# Substitutions in a minibinder against a DUF4375 domain-containing protein

The target is a DUF4375 domain-containing protein from Actinomycetes.

Target sequence: MTIDVWAFYEQYTESDRSSLSERERQVLAVCDFRQEVNSGGFDSYFRYFGGDTAMTAMRGLPRLLGSPWAELLGEAVALLGTPYPRDPDDRAEKLDSDDLDAMLGDLDARFYKLEASANADARLAEALNN

Starting binder sequence: QINGVSEETLEKVKNRVVKNYGLEDEDSAVFNFVPEKKPLKSVLAVLTIKLGEKTFEFRLKLHK

Backbone model:
């Protein structure tokens, strides 16, 4: 049976993922990333629970979508400091205190170019079903 | 409000997507909401934009 990526994401959007394989968790984390940035940019991604899986997305992106995607997320994560804040409240505090809007806006623009030119849905579906 | 998301938020998100992907002057922009099987903190939606003969779909997470 072929798993539809977005139907799978709908099932696990706000559900526990600990019983899933690492590949499955990485696919879902990349969905978290793409969906949040499309809706409200990296600012939204980091302020909400989508940002809780950013490090999981970073682990998966090189294989799932390639280096340009991994480099983009890595640069964004680095703006929040090292180590990446796991607590959403700490992420929001960093976003507010460092005034990151302009830098995140530039990264958002890179995201939109990658999303428009890549076949990300097909790549994630292939990874999830193989 | 639709599923706890204001019409103002829907318009702002639509305008963001249109601008970010160069789809200004779109013929239509329609939100279709994913039915919630249980209470969620956010709303999943598909925004379908038509411009000429092209159709674009964007999977979005909207915050209540």

All structures and changes in binding described here are computational predictions rather than experimental observations.

## R16K and R59L

The first trial, R16K with R59L, gives a predicted loss against the starting design, which remains the baseline. In the binder's first helix, R16 hydrogen-bonds to the backbone of target S39 and packs against G40, whereas the shorter lysine only grazes them. In the third strand, L59 keeps the arginine's contact with target W6 and adds Y9. The missing hydrogen bond may be responsible, but neither substitution is tested alone.

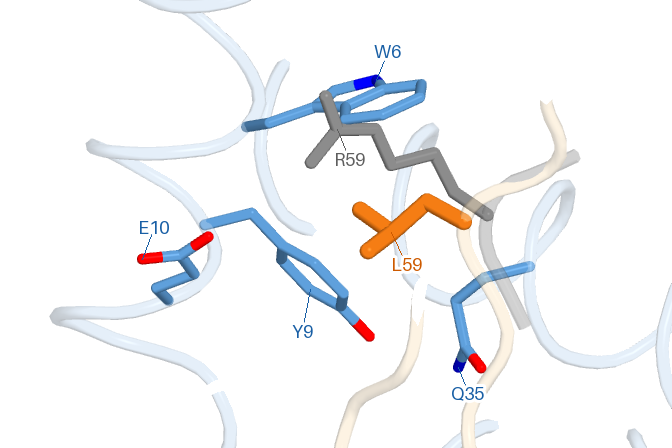
R59L beside target W6, Y9, E10 and Q35, with the old side chain gray, the new one orange and target residues blue. In every panel, a dashed line is a polar contact in that particular model; the text follows the consensus of the predictions, so the two can differ.

## N20S

N20S is predicted to stabilize the complex. Serine at this helix position gives up the asparagine's hydrogen bond to target Y112 but still lies against it, and binder R16 gains a salt bridge to target D108. The smaller side chain may give the arginine room to reach that carboxylate. N20S enters the baseline.

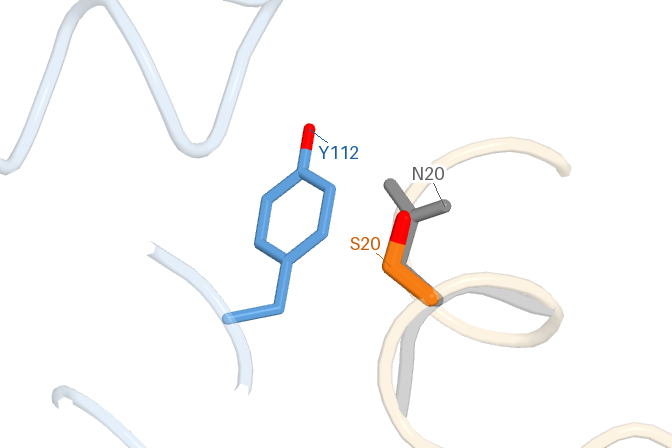
N20S beside target Y112.

## L40F and L60G

Combining L40F with L60G brings a large predicted loss. In the baseline, loop residue L40 rests on target E14, and strand residue L60 on target N38 and S39. The variant cannot be placed reliably, so its contacts are unknown. Glycine could loosen the strand, or phenylalanine could crowd the loop.

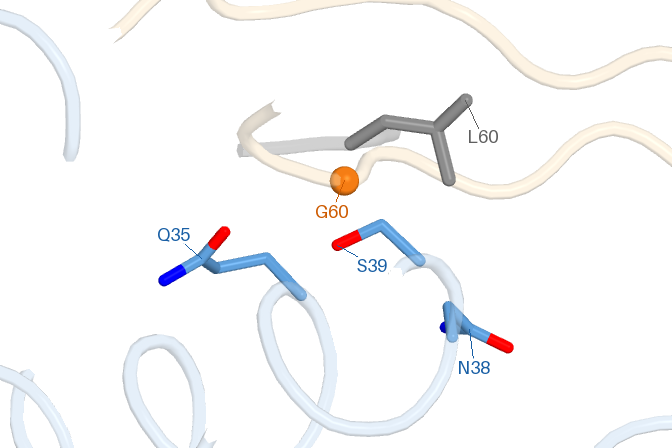
L60G with target Q35, N38 and S39.

## S42T and R59N

S42T with R59N is predicted to destabilize the complex greatly. Binder S42 hydrogen-bonds to target E14 through backbone and side chain, while binder R59 packs against target W6 and pairs with E10. No dependable binding geometry emerges for the variant. Threonine's extra methyl group may disturb the loop, and asparagine lacks arginine's reach and charge.

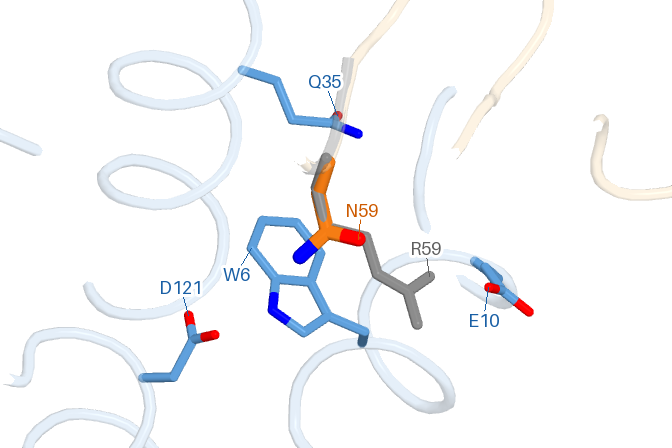
R59N, laid onto the earlier design's pose, with target W6, E10, Q35 and D121.

## E24P

E24P produces a predicted loss. Neither residue at this loop position touches the target consistently, although binder R59 loses its salt bridge to target E10. Proline restricts the backbone and may act indirectly.

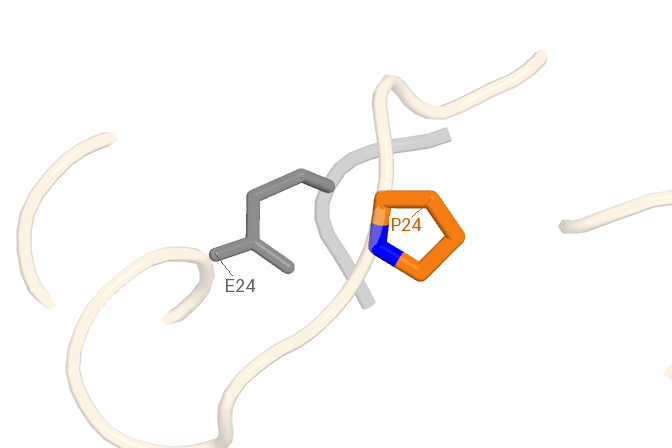
E24P, with no target residue near enough to draw.

## H63Q

H63Q is predicted to destabilize the complex. Near the binder's C-terminus, glutamine preserves histidine's hydrogen bond to target E36 and its packing on Y48, but binder K61 stops packing against target E36. The histidine ring may fit better, though such similar contacts explain little.

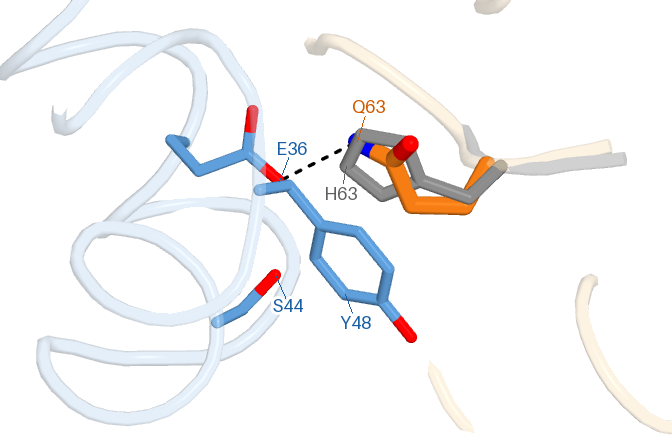
H63Q with target E36, S44 and Y48.

## K41Y and K61T

Together, K41Y and K61T yield a predicted gain. In the loop, Y41 keeps the lysine's contacts with target E14 and adds packing on F49. In the third strand, T61 exchanges a hydrogen bond to target Y9 and a salt bridge to D32 for a hydrogen bond to Q35, while retaining the backbone bond to target S39. Threonine's preference for strands and the aromatic contact could each contribute. Both substitutions are carried forward.

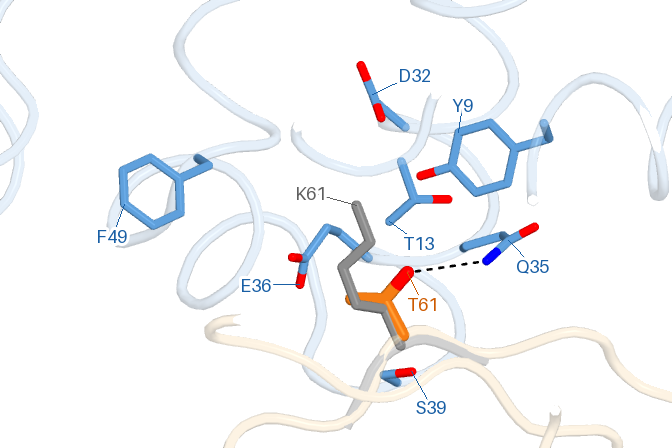
K61T among target Y9, D32, Q35, E36 and S39.

## E24P and Y41K

Pairing E24P with the reversion Y41K leads to a large predicted loss. P24 again makes no lasting contact, and K41 keeps the backbone hydrogen bond to target E14 but lacks tyrosine's packing on E14 and F49. Because E24P is unfavorable alone, the loss cannot simply be assigned to removing tyrosine.

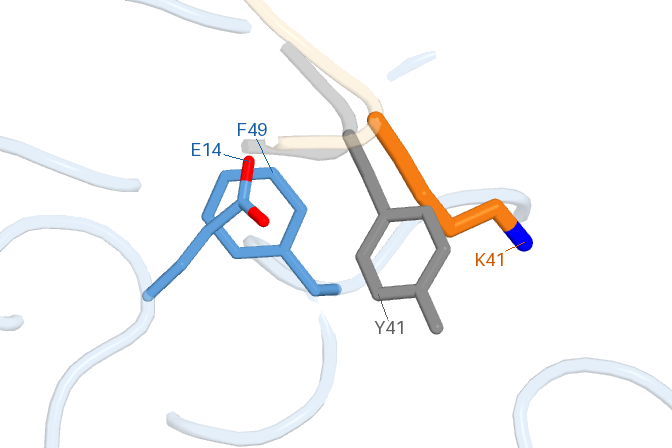
Y41K beside target E14 and F49.

## N3A

N3A is predicted to destabilize the complex strongly. Neither residue engages the target steadily, yet binder K38 loses its hydrogen bond to target S15, and binder Y41 its hold on target E14. The asparagine may support the fold that positions their loop, but the contacts do not show how.

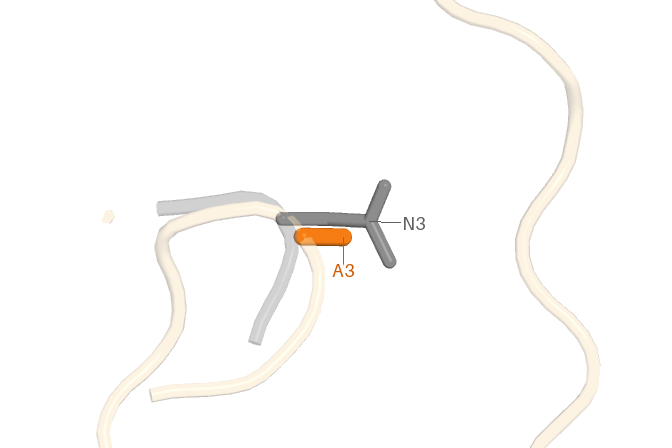
N3A, with no target residue within drawing range.

## V34A and R59Q

A large predicted loss follows V34A with R59Q. Alanine scarcely reaches target E10, against which the loop valine packs, and Q59 keeps target W6 but loses Q35. Despite new contacts elsewhere, binder K38 loses its bond to target S15, and binder L40 and Y41 lose contacts with target E14. The shorter side chains may let the binder shift.

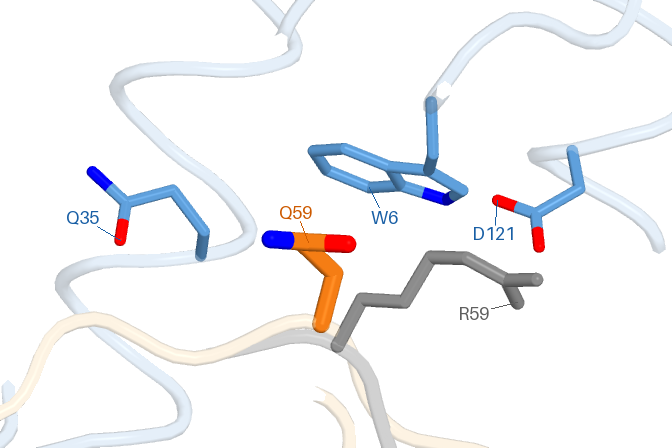
R59Q with target W6, Q35 and D121.

## V34K and K38M

V34K with K38M also gives a large predicted loss. K34 still packs against target E10, but M38 cannot reproduce the lysine's hydrogen bond to target S15 and merely brushes E14. Loss of that charged donor is a plausible cause, though it is not isolated.

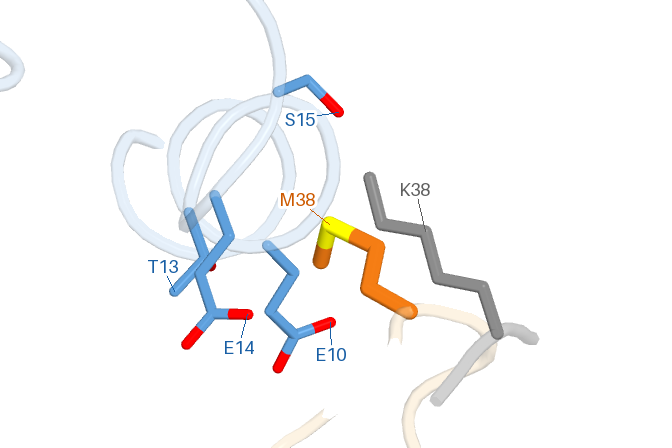
K38M with target E10, T13, E14 and S15.

## Y41K and V46T

Y41K combined with V46T is predicted to stabilize the complex. K41 again keeps only its backbone bond to target E14. In the second strand, T46 lightly touches target W6, where valine has no steady contact. These changes hardly explain the gain, but they suggest that tyrosine at 41 is dispensable here. Both substitutions join the baseline.

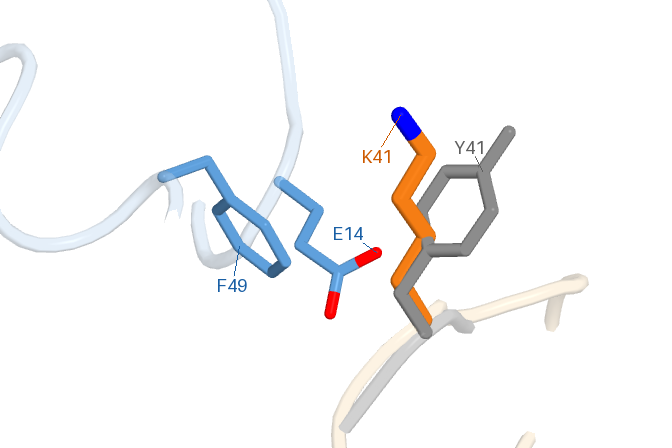
Y41K with target E14 and F49.

## V34T

V34T leaves predicted binding essentially unchanged. Threonine retains valine's packing on target E10, though not on W6, and its similar branched shape may account for the tolerance. The baseline keeps valine.

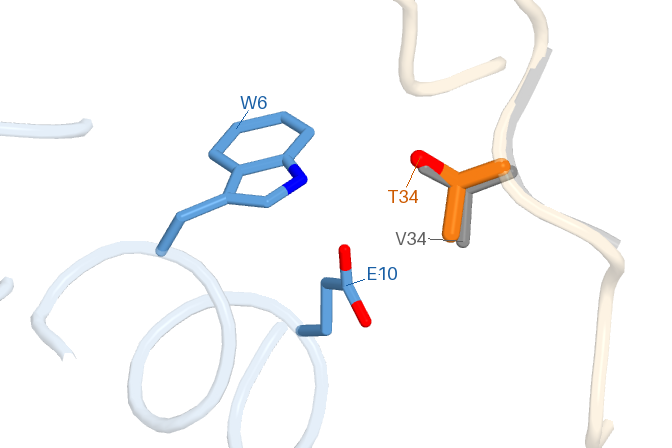
V34T beside target W6 and E10.

## S42E and L44F

S42E with L44F incurs a large predicted loss. Serine's hydrogen bonds to target E14 give way to a nearby carboxylate, which probably repels it. In the second strand, L44 fits against target W6, Y9, E10 and T13, whereas the bulkier phenylalanine meets T13 and Q35. Either change could be costly.

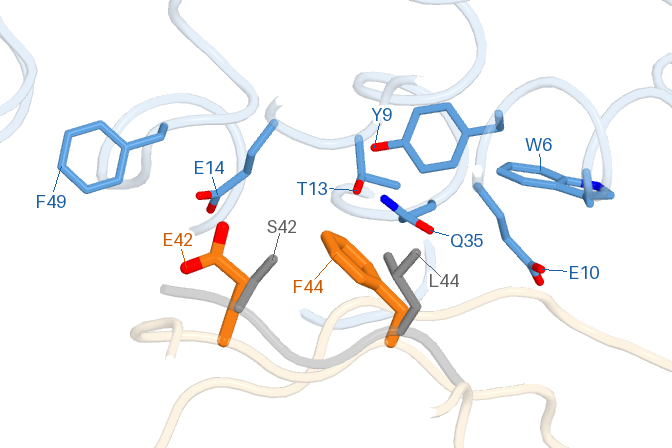
L44F and S42E among target W6, Y9, E10, T13, E14, Q35 and F49.

## R16M and K41R

R16M with K41R is predicted to destabilize the complex markedly. M16 packs along target N38, S39 and G40 but forfeits arginine's salt bridge to D108 and hydrogen bonds to Y112 and the G40 backbone. Binder R41 adds a salt bridge to target E14 and packing on E14 and F49, which apparently does not compensate.

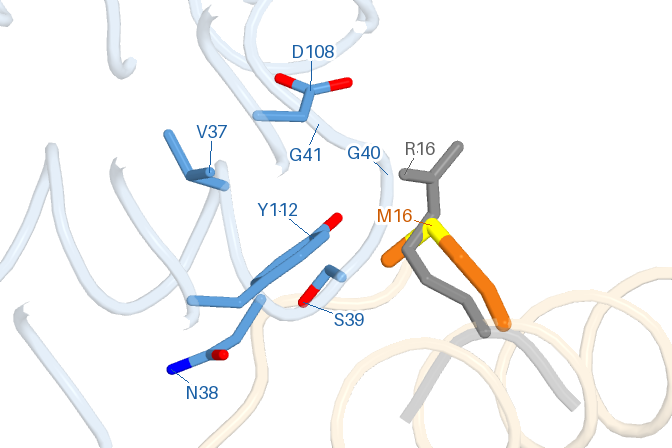
R16M with target N38, S39, G40, D108 and Y112.

## L60Y

L60Y causes a large predicted loss. Leucine sits against target N38 and S39, while the tyrosine variant has no trustworthy placement. Along with the glycine trial, this suggests a site suited to a medium-sized aliphatic side chain.

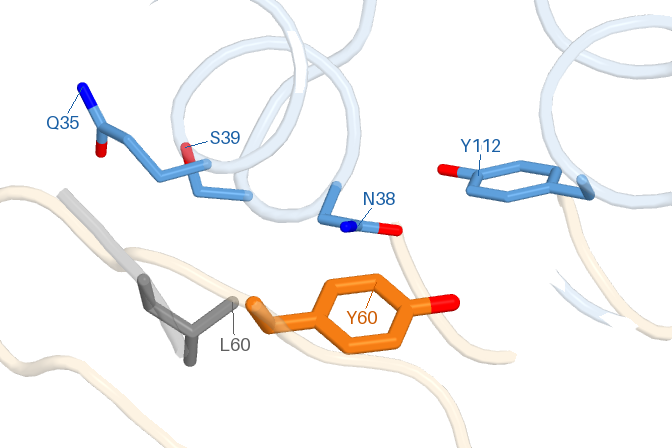
L60Y with target Q35, N38, S39 and Y112.

## K38F and T61Q

K38F with T61Q results in a large predicted loss. Binder K38 hydrogen-bonds to target S15 and the backbone of Q11 and T13, whereas phenylalanine makes no persistent contact. Q61 largely preserves threonine's interactions and adds packing on target F49, so the missing lysine seems the likelier cause.

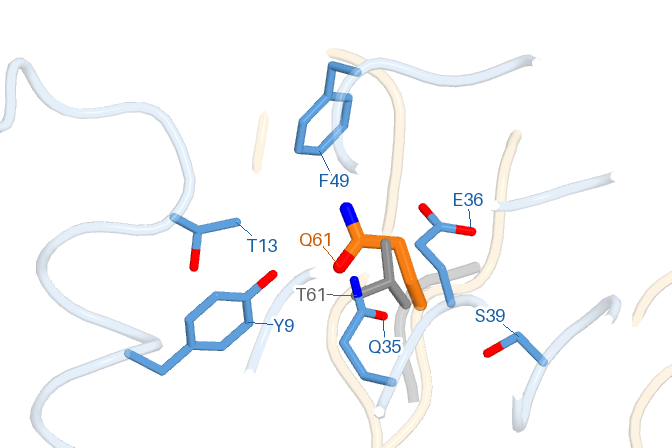
T61Q among target Q35, E36, S39 and F49.

## What the predictions favor

The best design carries N20S, V46T and K61T, with position 41 restored to lysine. It shows a large predicted gain over the start, and its interface is modelled with confidence.

Final binder sequence: QINGVSEETLEKVKNRVVKSYGLEDEDSAVFNFVPEKKPLKSVLATLTIKLGEKTFEFRLTLHK

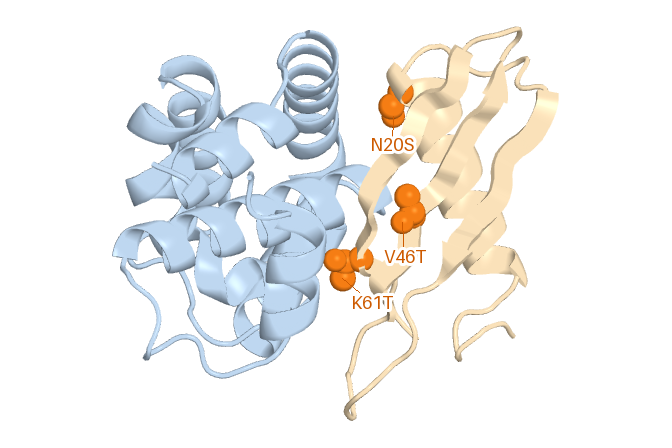
The final complex, with the target pale blue, the binder pale orange and side chains that differ from the start as orange spheres.

On the binder's helix, the predictions favor arginine at 16, reaching target G40, D108 and Y112, beside a small serine at 20. Binder Y21 lies against target N38, Y112, E115 and A116 but is never varied. In the loop, they favor a valine-shaped residue at 34, and hydrogen-bond donors for the target's Q11 to S15 stretch: lysine at 38 and serine at 42.

On the strands, the preferred residues are leucine at 44 and 60, arginine at 59 and threonine at 46 and 61, followed by histidine at 63. The preferences at 16, 38, 42, 44, 46, 59 and 61 rest on paired substitutions and are less certain.

The predictions argue against negative charge beside target E14, nonpolar replacements at binder 16 or 38, and aromatic bulk at 44 or 60. They also disfavor alanine at 3 and proline at 24, so positions without steady target contacts cannot be assumed free to change.